Designing a nanobody against GpW

The surface this nanobody covers is mostly helical, with a patch of hydrophobic side chains bordered by acidic and basic ones. It belongs to the GpW protein from Desulfocapsaceae, and the sequence used may be just one domain of that protein.

Target: MAFTQTDIDNIERALVDVALGKRVTSITIDGDRTDFADGATINQLKSLLALVKSSVAGSSFSPRTIAKHGRRR

Starting nanobody: EVQLQESGGGLVQAGGSLRLSCAASGSTSDILLMGWYRQAPGKQREVVAVINRRGYARYVDSVKGRFTISRDNAKNTVYLQMNSLKPEDTAVYYCNVDPRYSLGGDEWGKGTLVTVSS

Backbone model:
Amino acid sequence: MAFTQTDIDNIERALVDVALGKRVTSITIDGDRTDFADGATINQLKSLLALVKSSVAGSSFSPRTIAKHGRRR
Amino acid sequence: EVQLQESGGGLVQAGGSLRLSCAASGSTSDILLMGWYRQAPGKQREVVAVINRRGYARYVDSVKGRFTISRDNAKNTVYLQMNSLKPEDTAVYYCNVDPRYSLGGDEWGKGTLVTVSS
Repeated sequence: MAFTQTDIDNIERALVDVALGKRVTSITIDGDRTDFADGATINQLKSLLALVKSSVAGSSFSPRTIAKHGRRR
Repeated sequence: EVQLQESGGGLVQAGGSLRLSCAASGSTSDILLMGWYRQAPGKQREVVAVINRRGYARYVDSVKGRFTISRDNAKNTVYLQMNSLKPEDTAVYYCNVDPRYSLGGDEWGKGTLVTVSS
């Protein structure tokens, strides 16, 4: 599954919210809800962003590896 | 490393307006977030507004509707338009960028003083 610019935008919006001190418990990536049990941290979102950006450039990495406990299944 | 230079502060009467600017230089190619922060005497530094590369912005409740953050990605410059200023807005205002997403950090500039007289 290839990630899109919309996925990048969702993560970057979540970064703004967390940087302002808002609690972010989920975001939508690749049409799926990705959950953060204790709220997303800046480092979690930066790591996810790097993974997703790599995938948009042709990588096949899955964000599941970073957000495992937050992914719906 | 990123260097930050804030400007635009000054003395203004309540109800007045000021526009702050902050230029980032150095290693600026990947700045995701830019933000404005302030520290009043005897208080901790607090976030005021944060904006991402696409212009998505959020504000602390006390300034919503009065302040507007914007950025010029080509110049790596962030602005804060401050309208309807109140004495409670008196503080040293700082900008910051991606390397410091948290409110704390070790790469703060000198800031720019905003004084709002009643």

Residues are numbered sequentially along each chain, not by an antibody scheme. One helical stretch of the target presents D9, E12, R13, L15, V16, D17, A19 and L20, with K22 in the loop beyond, and a second presents I42, K46, L49, A50 and K53. The nanobody's CDR2 and framework residue V47 lie along the first, CDR3 meets the second, and CDR1 touches both.

Every structure here is computed, and every statement about binding comes from a prediction rather than a measurement. In each round, a script mutates the template, meaning the best design so far, and the variant is compared with it. Mutations always refer to the nanobody.

Round 1. With L33P/Y59D/Y101H, predicted affinity is lower. In the template, L33 rests on target L15 and V16, Y101 lies against target I42 and K46, and Y59 only grazes target L20. The variant cannot be placed with confidence, so its contacts are unknown. Proline and histidine may offer less hydrophobic cover than the residues they replace, but the three effects cannot be separated. The starting design remains the template.

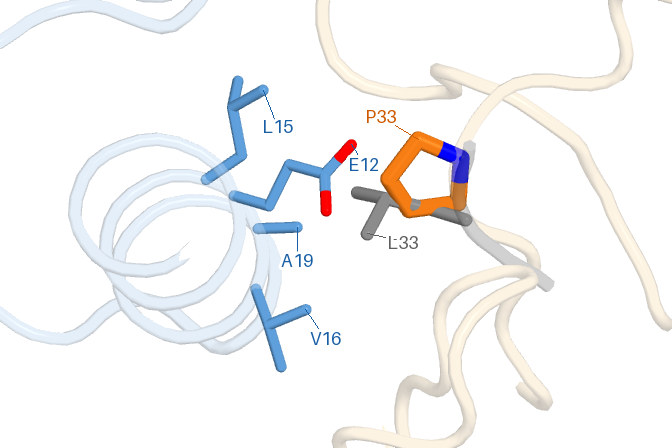
L33P near target E12, L15, V16 and A19, with the old side chain in gray, the new one in orange and target residues in blue. Throughout, dashed lines are the polar contacts of just the one model drawn; the text goes by what most predictions agree on, which may be fewer bonds.

Round 2. N52Q is predicted to weaken binding greatly. The template's N52 donates a hydrogen bond to the backbone of target E12 while sitting against V16. Glutamine has the same amide on a chain one carbon longer, yet no reliable pose emerges. A backbone partner has little freedom to move, so the extra length plausibly puts the amide out of register. N52 stays.

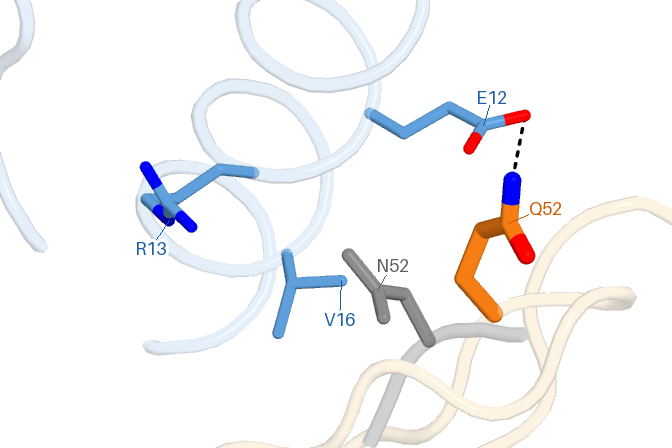
N52Q beside target E12, R13 and V16.

Round 3. Predicted affinity decreases sharply with L32Y. This CDR1 leucine makes a hydrophobic contact with target L49, whereas the tyrosine variant has no dependable placement. A broad, rigid ring with a polar tip may fit poorly in a space that suits leucine. The mutation is dropped.

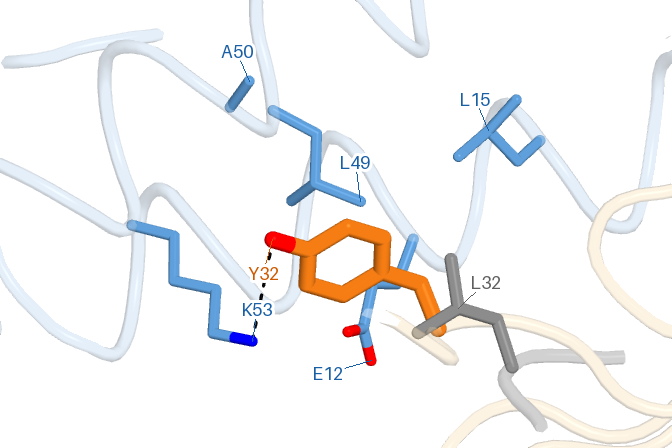
L32Y with target E12, L15, L49, A50 and K53.

Round 4. Y56T leaves predicted binding much reduced. The template's Y56 does two jobs in CDR2: it lies against target R13 and V16, and it hydrogen bonds to D17. The variant's position is uncertain. Threonine keeps a hydroxyl but is probably too short either to cover that surface or to reach the aspartate, and the template keeps its tyrosine.

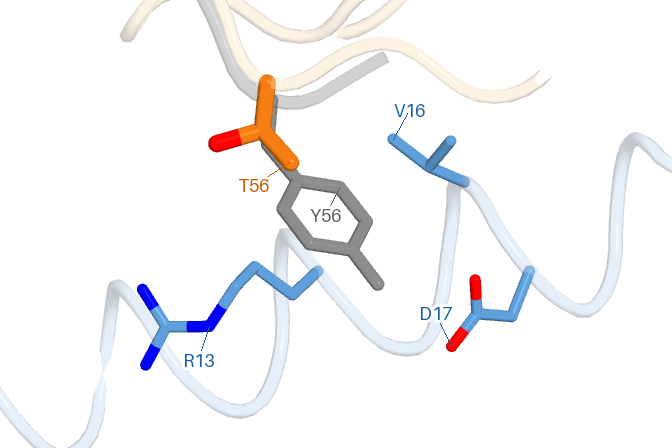
Y56T near target R13, V16 and D17, with the variant laid onto the template's pose.

Round 5. For Y101R, predicted affinity is lower. Tyrosine covers target I42 and K46, while arginine makes no lasting contact with the target. A ring can rest on the hydrocarbon part of a lysine, but a positive side chain may be pushed away by the lysine's charge. Y101 is retained.

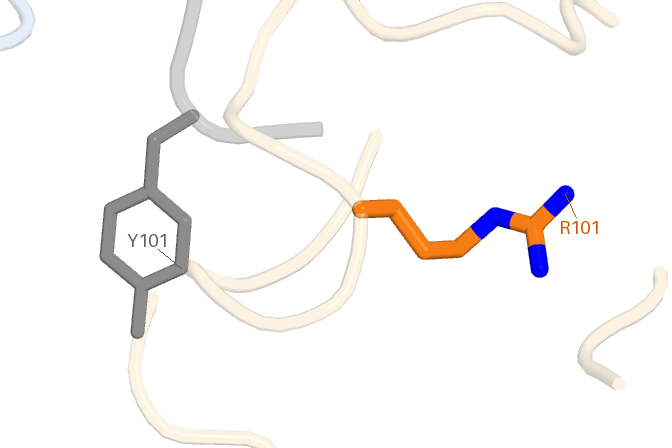
Y101R with the old binder laid onto the new pose and no target residue near enough to draw.

Round 6. R53N/Y56K is predicted to weaken binding substantially. The nanobody's R53 forms a salt bridge with target E12, although it also sits near the like charge of target K53. Asparagine removes both the attraction and the possible repulsion, and lysine removes the ring at position 56. With no trustworthy pose and two changes at once, the role of R53 stays unresolved. Neither mutation is kept.

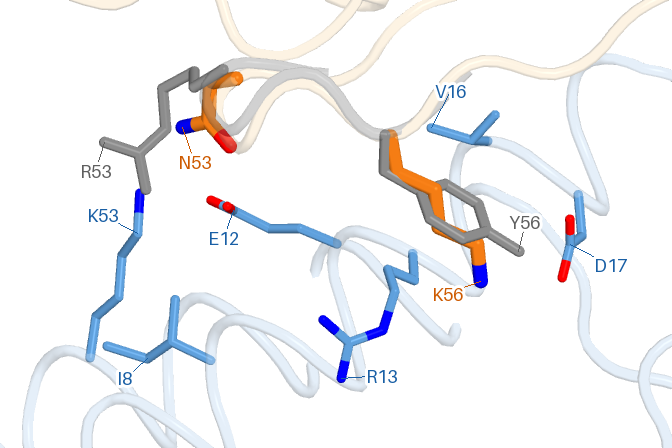
R53N/Y56K around target E12, R13, V16, D17 and K53, with the variant laid onto the template's pose.

Round 7. Predicted affinity decreases with N52L/R54S/Y101I. The new L52 nestles against target E12, L15 and V16 but cannot make asparagine's hydrogen bond. S54 exchanges a salt bridge with target D9 for a hydrogen bond to E12, and I101 does not hold on to the target. Elsewhere, nanobody V50 and R58 reach target L20 and nanobody D98 meets K46, but L33 leaves the hydrophobic patch and R53 loses its salt bridge. The new packing apparently fails to make up for these losses, and the template stands.

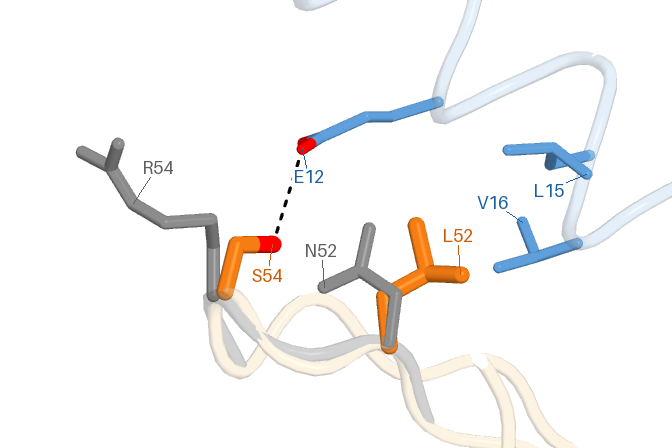
N52L and R54S near target E12, L15 and V16, with the old binder laid onto the new pose.

Round 8. With Y56H, predicted affinity is far lower. Histidine is aromatic and can form hydrogen bonds, but the variant finds no convincing pose. Its smaller, more polar ring probably cannot cover target R13 and V16 while reaching D17 as tyrosine does. Y56 stays in place.

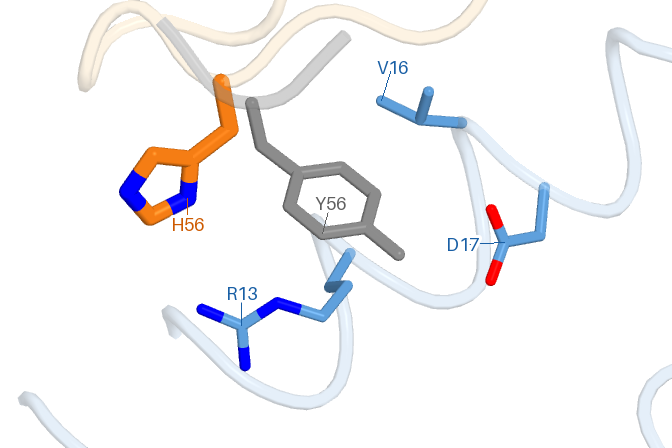
Y56H alongside target R13, V16 and D17.

Round 9. L32G/A57L/Y101W brings a large decrease in predicted affinity. Glycine removes the side chain that meets target L49, leucine adds bulk where A57 just brushes target V16, and tryptophan enlarges the ring beside target I42 and K46. Any of these could be responsible, and the modelled complex is too uncertain to tell. All three are discarded.

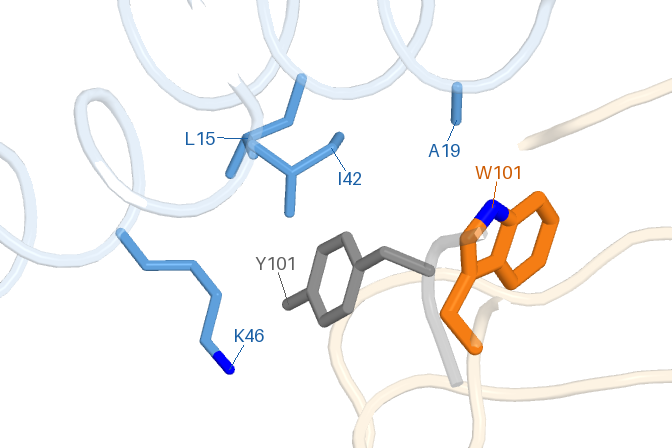
Y101W near target L15, A19, I42 and K46, with the variant laid onto the template's pose.

Round 10. With V50I/R58Q/R100F, predicted affinity is higher. Isoleucine keeps valine's contacts with target V16 and A19 and extends to L20. The old R58 forms a salt bridge with target D17 but lies close to the positive K22. Neutral Q58 gives up that bridge, hydrogen bonds to K22, and adds L20 to its contact with V16. Neither residue at position 100 engages the target steadily, while nanobody L32 gains a contact with K46. Fuller cover of L20 and relief of repulsion are plausible explanations, though no mutation is tested alone. This variant becomes the template.

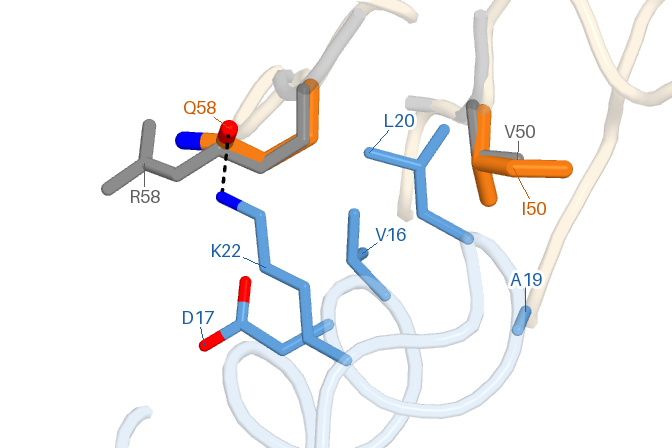
V50I and R58Q with target V16, D17, A19, L20 and K22.

Round 11. D98E is predicted to strengthen binding. Aspartate at this CDR3 position hardly reaches target K46, whereas glutamate, one carbon longer, forms a salt bridge with it and rests against I42. The neighbors gain too: the P99 backbone hydrogen bonds to K46, and F100 settles onto target L49 and A50, although nanobody L32 loses its K46 contact. The longer reach seems to help seat the whole loop. E98 is carried forward.

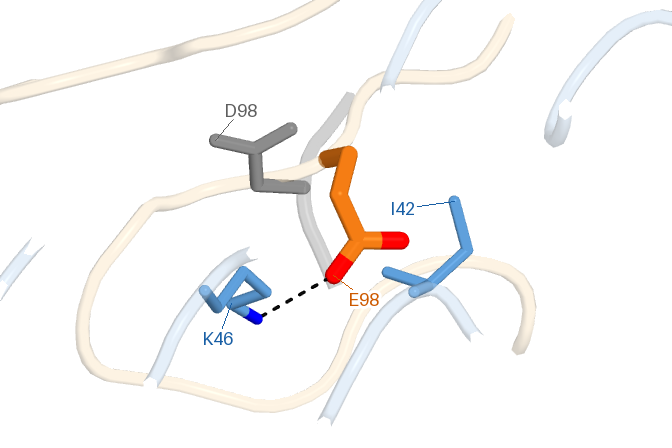
D98E next to target I42 and K46.

Round 12. Predicted binding is improved by P99L/G104K. L99 keeps the backbone hydrogen bond to target K46, and K104, like the glycine before it, makes no consistent target contact. Nanobody F100 now extends to target K53 and L32 regains K46, while the S102 backbone loses a hydrogen bond to that lysine. The mutated residues' own contacts do not explain the gain, which may come from a change in loop shape. Both mutations join the template.

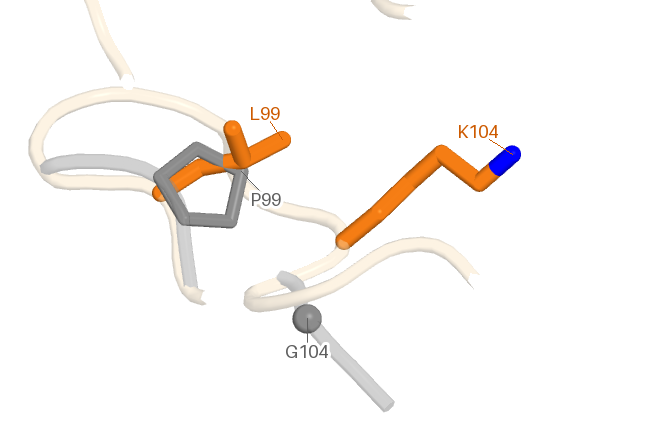
P99L and G104K, with no target residue close enough to be drawn.

Round 13. Under I50L/N52K/F100W, predicted affinity falls steeply. The template's I50 covers target V16, A19 and L20, N52 bonds to the E12 backbone, and F100 spans K46, L49, A50 and K53. No credible pose is found for the variant. The long lysine at position 52 is a suspect, given the result with glutamine, but the altered branching at 50 or the larger ring at 100 could also matter. The template is unchanged.

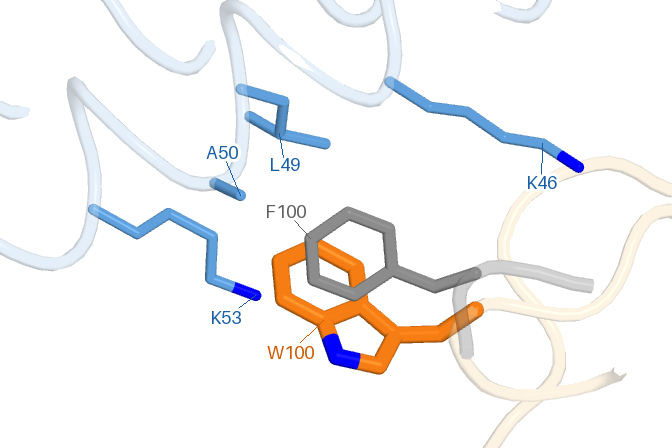
F100W by target K46, L49, A50 and K53, with the variant laid onto the template's pose.

Round 14. Predicted binding is greatly reduced with I50D/Y59W, and the variant's placement is unreliable. Aspartate brings a charge to where isoleucine covers target V16, A19 and L20, and burying a charge against hydrocarbon is usually costly. That seems the likelier cause, since Y59 only skims target L20, but tryptophan cannot be cleared. Neither change is adopted.

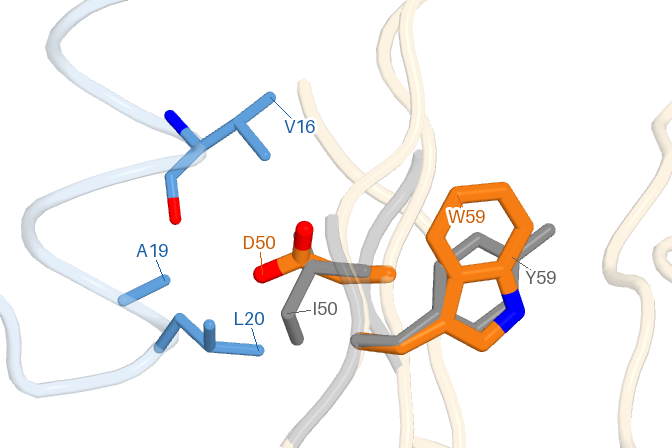
I50D and Y59W near target V16, A19 and L20, with the variant laid onto the template's pose.

Round 15. Y56K, this time alone, makes predicted affinity much lower. The template's tyrosine lies against target R13, V16 and D17 and hydrogen bonds to D17. Lysine could in principle pair with that aspartate, but no well-defined complex results. Like threonine and histidine, it lacks tyrosine's combination of a broad ring and a distant hydroxyl, and it may also be repelled by R13. Y56 remains.

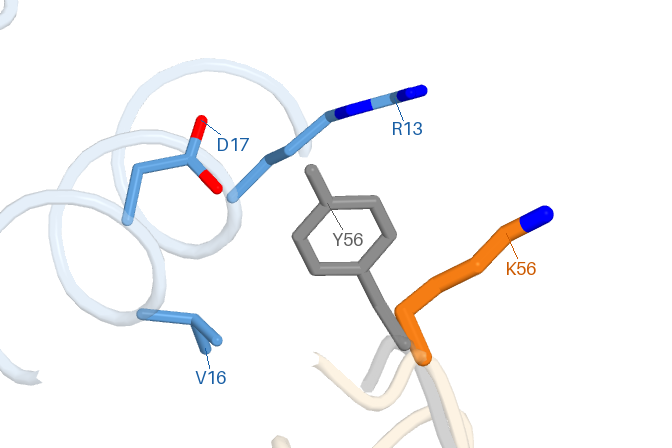
Y56K beside target R13, V16 and D17.

Round 16. Y59Q/L99D is predicted to weaken binding considerably. Position 59 still just brushes target L20, and D99 keeps the backbone hydrogen bond to K46. Nanobody V60 gains a contact with L20, but Q58 loses its own, and F100 slips off target K53. These modest shifts do not readily explain so large a drop. The template is retained.

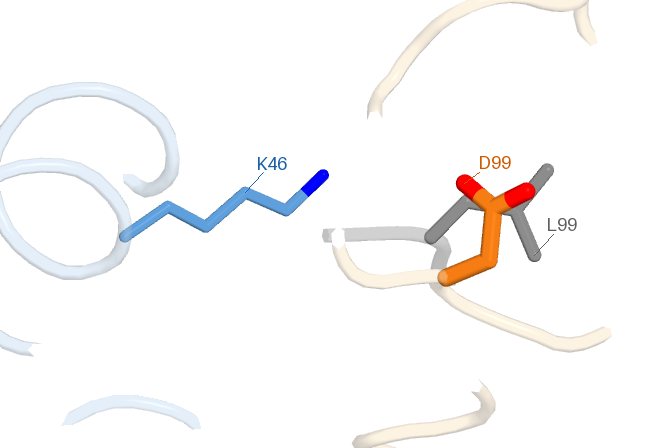
L99D with target K46.

Round 17. Predicted affinity decreases with R54H/Q58R/G105P. H54 hydrogen bonds to target E12 in place of the salt bridge to D9. R58 keeps target V16 but loses L20, and it replaces the hydrogen bond to K22 with a pairing of like charges. P105 loses glycine's faint touch on target K46. The result is consistent with round 10, though position 58 again changes in company. These mutations are not kept.

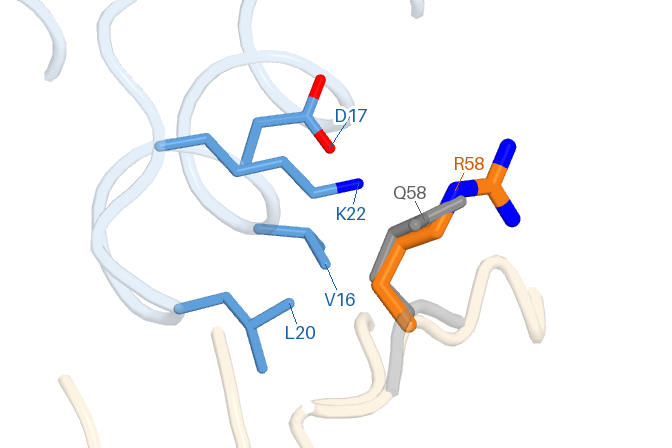
Q58R near target V16, D17, L20 and K22.

The best design overall is the one from round 12, which carries V50I/R58Q/D98E/P99L/R100F/G104K. Its predicted affinity is far higher than that of the starting nanobody, and its interface is modelled with confidence.

Final nanobody: EVQLQESGGGLVQAGGSLRLSCAASGSTSDILLMGWYRQAPGKQREVVAIINRRGYAQYVDSVKGRFTISRDNAKNTVYLQMNSLKPEDTAVYYCNVELFYSLKGDEWGKGTLVTVSS

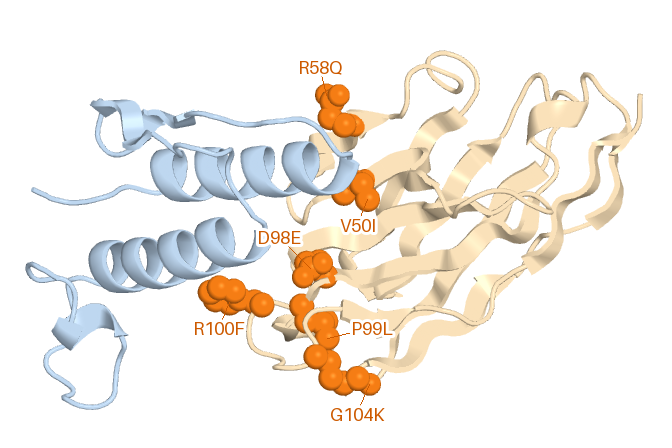
The whole final complex, with the target in pale blue, the nanobody in pale orange and side chains that differ from the start as orange spheres.

On this target, the predictions favor aliphatic side chains over the hydrophobic patch: nanobody L33 on target L15 and V16, I50 on V16, A19 and L20, V47 on L20, and L32 on L49. Within CDR2, the clearest preferences are for a short amide at 52, bonded to the target's E12 backbone, and tyrosine at 56, spanning R13 to D17. Less directly supported are arginines at 53 and 54 for target E12 and D9, and neutral glutamine at 58 beside target K22.

In CDR3, the predictions favor glutamate at 98, long enough to pair with target K46. The best design also has a backbone hydrogen bond from L99 to that lysine and F100 lying across target K46, L49, A50 and K53. Tyrosine at 101 fares better than arginine in the starting design, although it is not among the final design's main contacts.

The changes to avoid, by these predictions, are replacing Y56, lengthening N52 and putting tyrosine at 32. On evidence from combined mutations only, a charge at 50, aspartate at 99 and a positive residue facing target K22 also look unfavorable.